The target is a type II toxin-antitoxin system RelE/ParE family toxin from the Rhizobium/Agrobacterium group.

Target sequence: MTSDDAIDIKEVLFLSPRVEEDYLAQPAEVIEAFDARITAVQNLRRLPARHHQALSGNAKGIEELRVFHDSNTYRTYYLAAYDEVVILIDAGMKKSKQGGEIPAEQVVRLLERKRQADQFYTRNRVLLRERYDARQRRRQSE

Starting binder: MSPESEVVRELVEILREILRDIVEFARETGDPSFADDVLYEIHRALKKLARRSAFGRKLYHEFRKLYRRFTRALISYFYYNLRPRRR

In silico complex, binder last:
Amino acid sequence: MTSDDAIDIKEVLFLSPRVEEDYLAQPAEVIEAFDARITAVQNLRRLPARHHQALSGNAKGIEELRVFHDSNTYRTYYLAAYDEVVILIDAGMKKSKQGGEIPAEQVVRLLERKRQADQFYTRNRVLLRERYDARQRRRQSE
Amino acid sequence: MSPESEVVRELVEILREILRDIVEFARETGDPSFADDVLYEIHRALKKLARRSAFGRKLYHEFRKLYRRFTRALISYFYYNLRPRRR
Repeated sequence: MTSDDAIDIKEVLFLSPRVEEDYLAQPAEVIEAFDARITAVQNLRRLPARHHQALSGNAKGIEELRVFHDSNTYRTYYLAAYDEVVILIDAGMKKSKQGGEIPAEQVVRLLERKRQADQFYTRNRVLLRERYDARQRRRQSE
Repeated sequence: MSPESEVVRELVEILREILRDIVEFARETGDPSFADDVLYEIHRALKKLARRSAFGRKLYHEFRKLYRRFTRALISYFYYNLRPRRR
């Protein structure tokens, strides 16, 4: 049985309506590719390095997905350290000023959004866990 | 495009409309449980059809793409609106 035939292990959230809007503003082909990569993350599968990078230093704990399309690079940032959920925190096409480095203002935004996501997770932990457990029961009944 | 593929595309569009209505209902009530239950039952039914035919497998594959998109939107919306109500 392939992972495409199973109910996903974790659910996925957009941190905010702004993150959802930014994600959905990407080209349809890019969204489809990100959807597939996010599905792999939801099911605890590894991605090739050309599609994924873990950020380091001050941004440790934030993960980056990449999609190349029509000579552009699109990136989606997420947090997956939570047992029950994957939280998407930023998306879009960005051209780096210094050969692919993340702009300082984006790092600041990512760190603030990680703080918001951690707070959200703590506040909603019981509900997120209840939904996770219900989903695991459905996976087991298949 | 083959006639079978055209029918799958039409069915997928019908499913898209149904999913949109289910998600809208869940948003209006503030409770994703109904939508979760309905989506699960549709998933189960289409998975059974997928085991019986290539047509069913194609339909199920396309439904899985819709399912992912709609559940992500629904669950995100639900959590955006869990703020305590003011009195």

All structures and changes in binding described here are computed predictions, not measurements.

Would Y80W with R83E be a step backward for this binder?

Prediction: No, a large step forward. Tyr80, in the binder's third helix, hydrogen-bonds to the backbone of target Phe14 and Ser16 and rests against Ser16 and Pro17. The broader Trp80 bonds to the backbone of Phe14 and Leu15 and covers the target from Phe14 through Pro17, plus Glu20. In the binder's following loop, Arg83 has no steady partner, whereas Glu83 forms a salt bridge with target Arg123. Either swap could account for the gain. Both are kept in the parent sequence, the best design so far, on which the next variant is built.

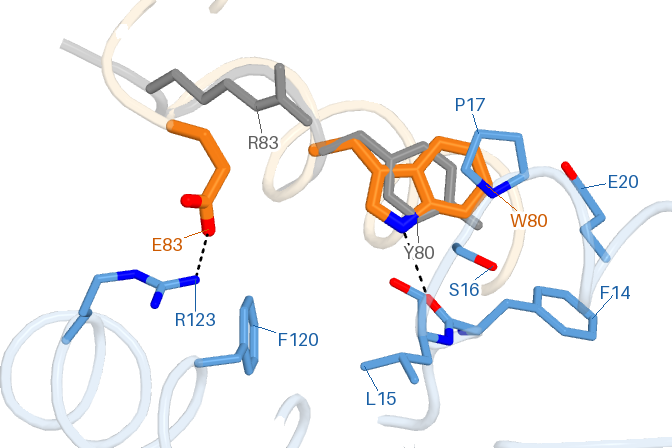
Y80W and R83E near target Phe14 to Pro17, Glu20 and Arg123, with old side chains gray, new ones orange and target residues blue. Only one of the repeated predictions is pictured each time, with dashes for its possible hydrogen bonds; only those that persist from model to model count as bonds in the text.

Could you tell me whether L66I tends to improve or spoil binding?

Prediction: It seems to do neither. Neither leucine nor isoleucine at this third-helix position makes lasting contact with the target. Binder His43 gains a hydrogen bond to target Glu142 without apparent benefit, and the parent sequence stays.

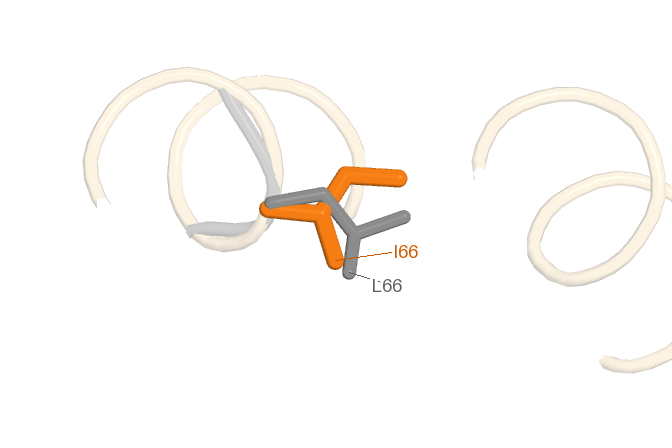
L66I, with no target residue close enough to draw.

What is the verdict on K47A with Y79R: tighter, looser or the same?

Prediction: Much looser. Ala47, in the binder's second helix, gives up lysine's contact with target Asp5. Binder Tyr79, in the third helix, hydrogen-bonds to target Glu11 and nestles among Leu13, Phe120, Asn124, Leu127 and Leu128. Arg79 reaches only Leu15 and Phe120, and neighboring Trp80 loses its hold on target Phe14. A charge probably suits this largely hydrophobic patch poorly, though K47A may share the blame.

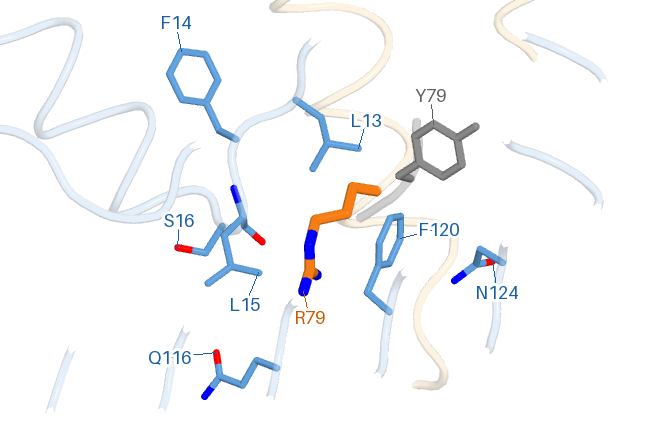
Y79R near target Leu13, Leu15, Phe120 and Asn124.

If we swap in K47R and R72M, does the binder hold the target any differently?

Prediction: Yes, it loses some hold. Binder Arg47 keeps the contact with target Asp5 and adds Ala6. Arg72, in the binder's third helix, lies against target Val12 and Ile38, forms a salt bridge with Asp35 and hydrogen-bonds to Thr39 and Gln42. Met72 offers only nonpolar contact with Val12 and Phe14, so the missing polar bonds are the likelier cause.

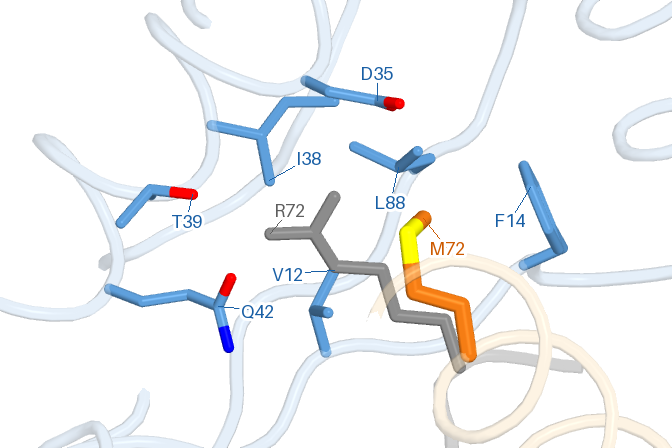
R72M near target Val12, Phe14, Asp35, Thr39 and Gln42.

What does R72W do to the strength of the complex?

Prediction: It weakens it. Binder Trp72 still touches target Val12, Asp35 and Ile38 and hydrogen-bonds to Gln42, but the Asp35 salt bridge and the Thr39 bond disappear. Since this swap stands alone, it suggests that bulk cannot replace arginine's charged tip.

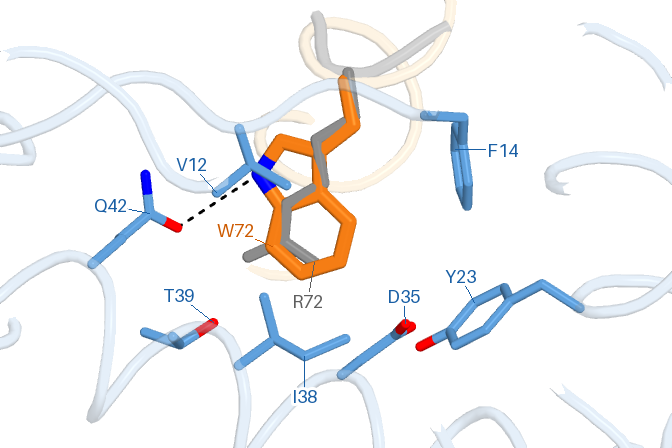
R72W near target Val12, Asp35, Ile38 and Gln42.

Would combining P32G, Y60M, R64Y and Y79Q set the binder back?

Prediction: Yes, severely, and the variant has no reliable binding position from which to read contacts. In the parent sequence, second-helix Pro32 only grazes target Arg131. On the third helix, Tyr60 bonds to the backbone of target Asp5, Arg64 bonds to the backbone of Asp4 and Ala6 and pairs with Asp8, and Tyr79 fills the hydrophobic patch. Disturbing several anchors at once may be too much, but no swap can be singled out.

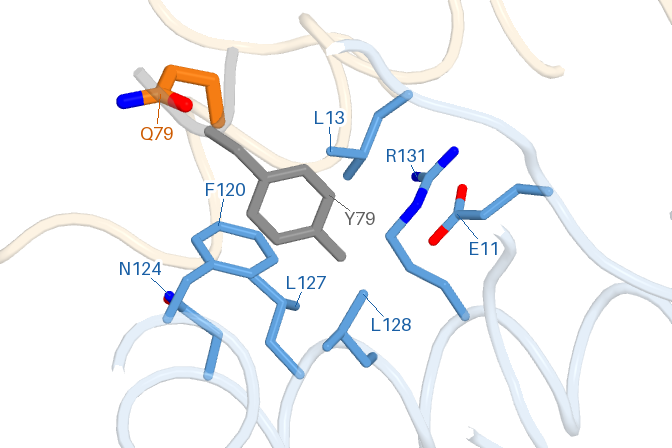
Y79Q laid onto the parent sequence's pose, near target Leu13, Phe120, Leu127 and Leu128.

Could you say whether K47M with R69I tends to help or harm binding?

Prediction: It tends to harm it. Binder Met47 lets go of target Asp5, while third-helix Ile69 merely touches target Asp35, where arginine makes a salt bridge. Binder Asp36 and Asp37 also lose their bridges to target Arg131 and Arg138. New contact between binder Tyr77 and target Glu20 apparently cannot offset the lost charge pairing.

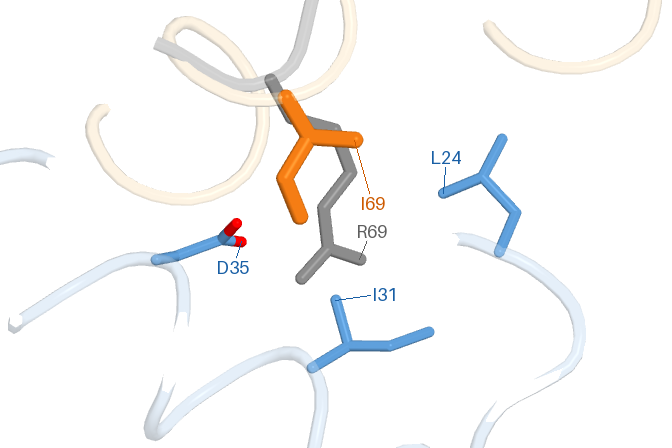
R69I near target Leu24, Ile31 and Asp35.

Is binding tighter, looser or the same with D37N, Y40F, R72Y and L82V?

Prediction: Far looser, with no trustworthy placement on the target. On the binder's second helix, the swaps remove the charge pairing Asp37 with target Arg138 and the hydroxyl with which Tyr40 can bond to target Ser141. They also remove Arg72's charge and shorten loop residue Leu82, which only brushes target Asn124 and Leu127. The polar losses plausibly add up, though their shares are unknown.

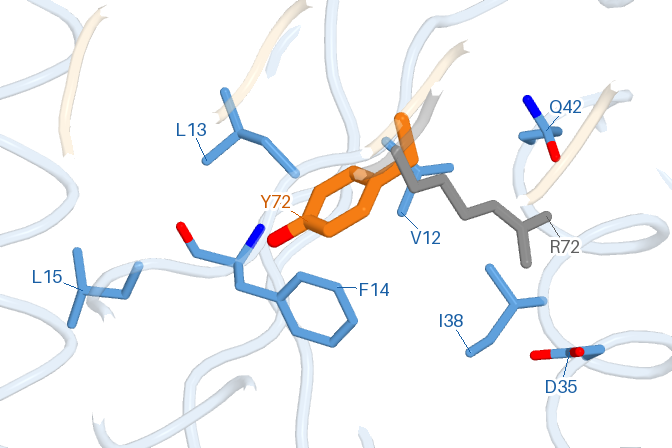
R72Y laid onto the parent sequence's pose, near target Val12, Phe14, Asp35 and Gln42.

With D37E swapped in, does the binder's grip change?

Prediction: Yes, it slackens. Binder Asp37 forms a salt bridge with target Arg138, but Glu37 finds no steady partner. Binder Arg68 also loses its bridge to target Asp8. The charge is unchanged, so the extra methylene probably puts it in the wrong place.

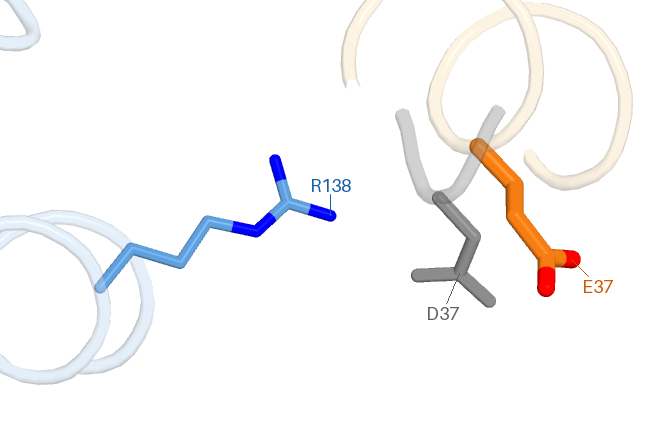
D37E near target Arg138.

How do Y60W and R72L affect the strength of the complex?

Prediction: They weaken it greatly. Binder Trp60 still touches and hydrogen-bonds to target Asp5. Leu72 lies along the target strand at Val12, Leu13 and Phe14 but abandons Asp35, Thr39 and Gln42, and binder Arg68's bridge to target Asp8 breaks. Losing Arg72 is again the likely problem, although Y60W may contribute.

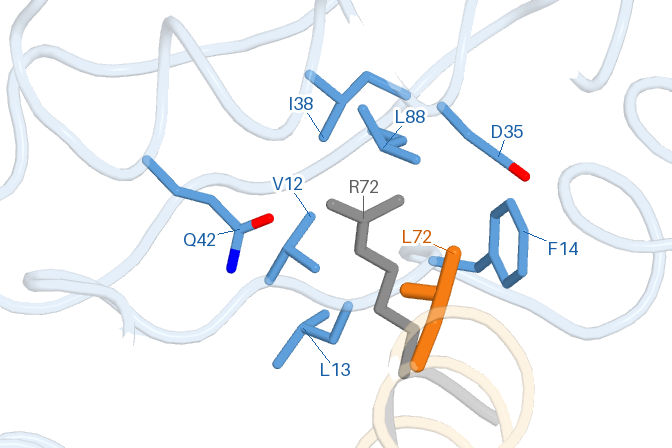
R72L near target Val12, Leu13, Phe14 and Asp35.

Would Y79L be a step backward?

Prediction: No, a step forward. Binder Leu79 touches only target Phe120 and Asn124, giving up tyrosine's bond to Glu11 and its contacts with Leu13, Leu127 and Leu128. Elsewhere, binder His43 bonds to target Glu142, binder Arg57 pairs with target Asp5, and binder Ile75 meets target Arg131. Local contacts do not explain the gain, but a smaller hydrophobic residue may let the helices settle better. This variant becomes the parent sequence.

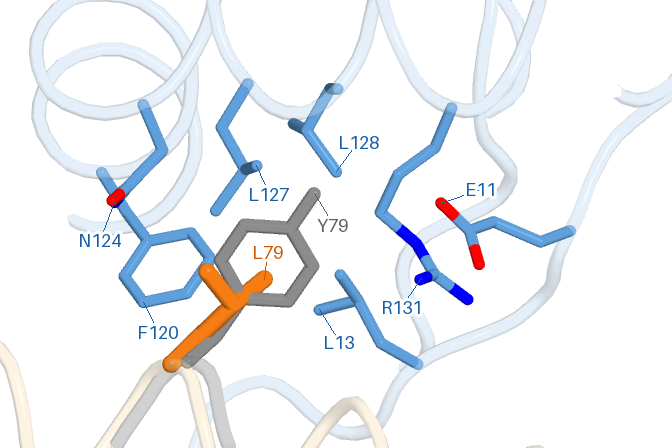
Y79L near target Leu13, Phe120, Asn124 and Leu127.

Could you tell me whether P32L with I75L tends to improve or spoil binding?

Prediction: Apparently neither. Binder Leu32 leans on target Arg131, which proline only skims, and third-helix Leu75 adds target Glu11 and Leu13 to isoleucine's Arg131 contact. However, binder Arg57 loses target Asp5, and binder Arg72 loses target Ile38 and Thr39. Gains and losses may cancel, and the parent sequence stays.

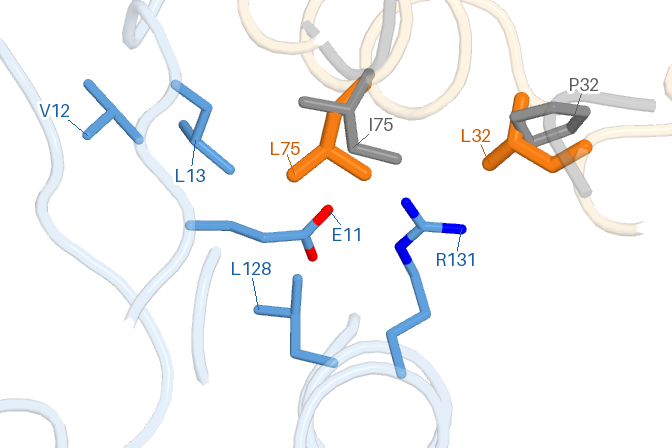
I75L and P32L near target Glu11, Leu13 and Arg131.

What is the verdict on L66I with R86G: tighter, looser or the same?

Prediction: Looser. Neither binder position touches the target steadily before or after, so contacts offer no explanation. L66I alone makes little difference in the earlier parent sequence, which casts suspicion on R86G in the binder's tail without settling the matter.

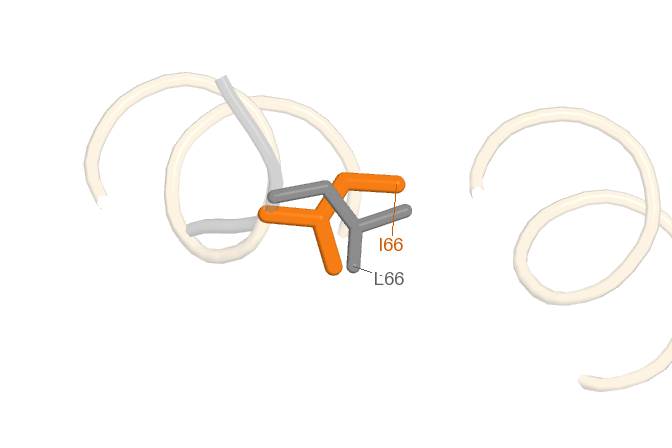
L66I, with no target residue within drawing distance.

If we swap in Y60F, does the binder hold on any differently?

Prediction: Not really. Binder Phe60 stays against target Asp5 but lacks the hydroxyl to bond to its backbone. The bonds from binder Tyr40 and His43 to target Ser141 and Glu142 also lapse. All these bonds seem dispensable, and the parent sequence is unchanged.

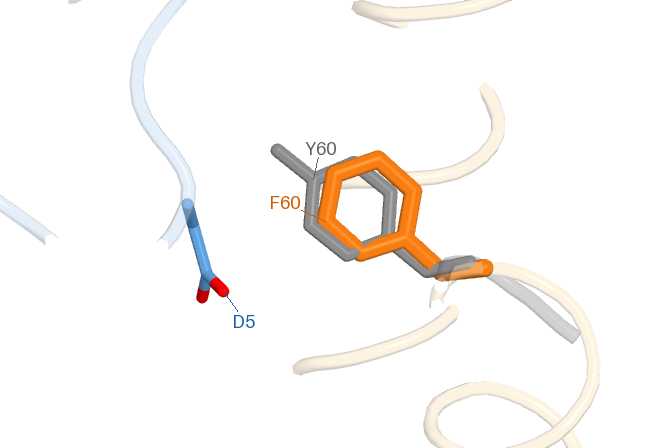
Y60F near target Asp5.

What do R72D and L82R do to the strength of the complex?

Prediction: They weaken it drastically, leaving no dependable bound arrangement. Binder Asp72 would set a negative charge beside target Asp35, turning attraction into repulsion. That is a plausible cause, but the effect of arginine replacing the loosely engaged binder Leu82 cannot be separated from it.

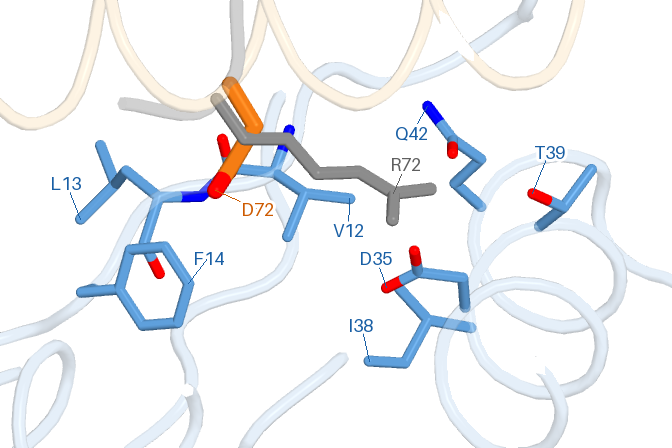
R72D laid onto the parent sequence's pose, near target Asp35, Thr39 and Gln42.

Would Y40Q with A73N set the binder back?

Prediction: Yes, a long way. Binder Tyr40 spans target Ile7 and Arg138 and bonds to Ser141, whereas Gln40 engages only Arg138. Nearby, binder Asp37 loses its salt bridge and His43 loses target Ile7 and Glu142. Third-helix Asn73 gains a hydrogen bond to target Glu20, which alanine scarcely reaches. The tyrosine ring may brace its neighbors, though neither swap is tested alone.

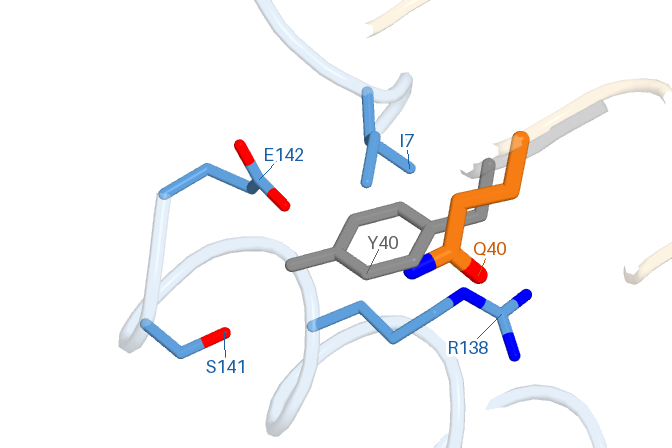
Y40Q near target Ile7, Arg138, Ser141 and Glu142.

Could you say whether Y60P with S76P tends to help or harm binding?

Prediction: It tends to harm it greatly. Binder Pro60 all but leaves target Asp5, and Pro76 touches target Leu13 in place of serine's hydrogen bond to the Phe14 backbone. Binder His43 and Lys47 lose contacts too. Proline cannot donate a backbone hydrogen bond, so these swaps probably distort the third helix, where both sit.

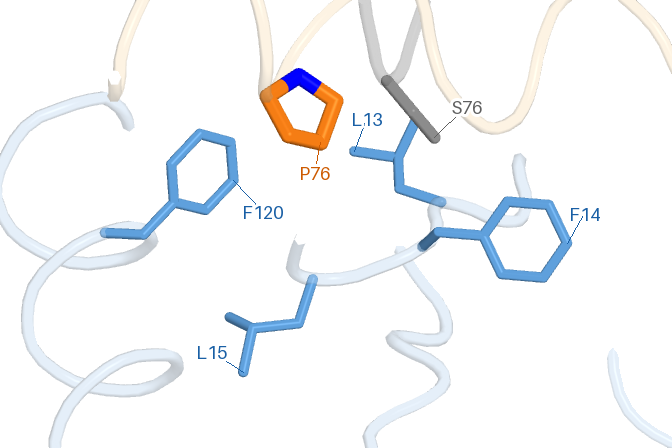
S76P near target Leu13, Phe14 and Leu15.

Is binding tighter, looser or the same with P32L, Y60F, I75L and L82R?

Prediction: Tighter. As in their earlier variants, binder Leu32 meets target Arg131, Phe60 rests on Asp5, and Leu75 reaches Glu11, Leu13 and Arg131. Binder Arg82 hydrogen-bonds to target Asn124 and lies against Leu127, both of which leucine hardly touches. Binder Trp80 also gains target Phe120. The other swaps make little difference in earlier variants, so L82R is a plausible contributor, but the combination may be what matters. All four are kept.

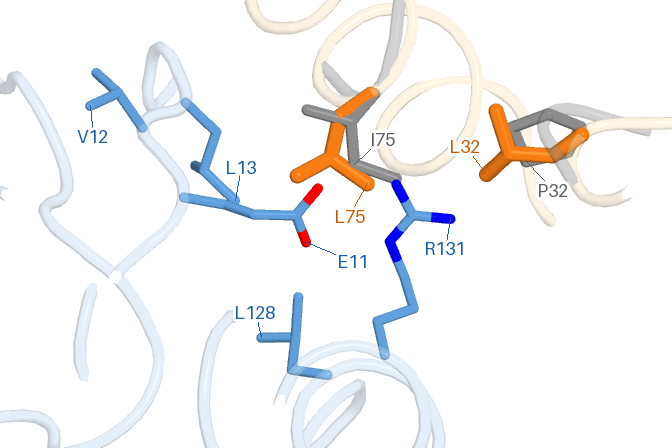
I75L and P32L beside target Glu11, Leu13 and Arg131.

This variant is the best overall and is predicted to bind far better than the starting binder. It carries P32L, Y60F, I75L, Y79L, Y80W, L82R and R83E.

Final binder: MSPESEVVRELVEILREILRDIVEFARETGDLSFADDVLYEIHRALKKLARRSAFGRKLFHEFRKLYRRFTRALLSYFLWNREPRRR

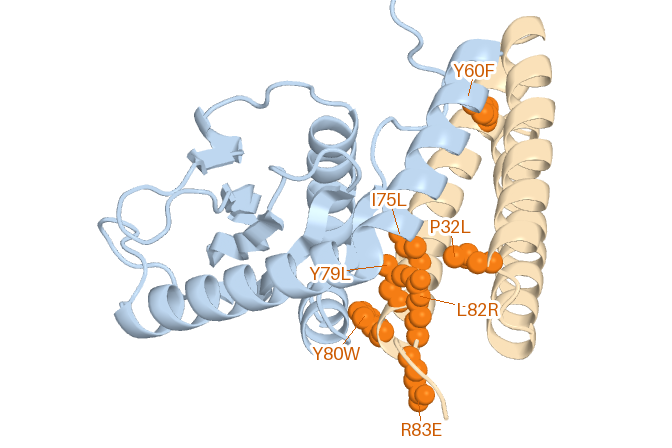
The final complex, with the target pale blue, the binder pale orange and side chains that differ from the start as orange spheres.

The predictions favor a binder whose third helix ends in a hydrophobic face. Trp80 covers the target from Phe14 to Glu20, Leu79 meets Phe120 and Asn124, Phe78 meets Leu127, and Leu75 reaches Leu13 and Arg131. Binder Ser76 and Trp80 also hydrogen-bond to the target's backbone, while Arg82 adds a bond to target Asn124.

Around this face, they favor well-placed opposite charges. Binder Arg72 is the best-supported case, since every variant replacing it is predicted to bind worse. It shares target Asp35 with Arg69, while binder Lys65 pairs with target Glu32, and Arg64 and Arg68 with target Asp8. On the second helix, Asp36 and Asp37 face target Arg131 and Arg138, Tyr40 lays its ring across Ile7 and Arg138, and Lys47 reaches Asp5 and Glu142. At binder position 60, either tyrosine or phenylalanine serves.

The predictions disfavor removing the charge at binder position 72 or lengthening Asp37. Less certainly, because these swaps come in combinations, they disfavor arginine or glutamine at 79, losing the ring at 40, trading away the charges at 47 and 69, and putting proline in the third helix.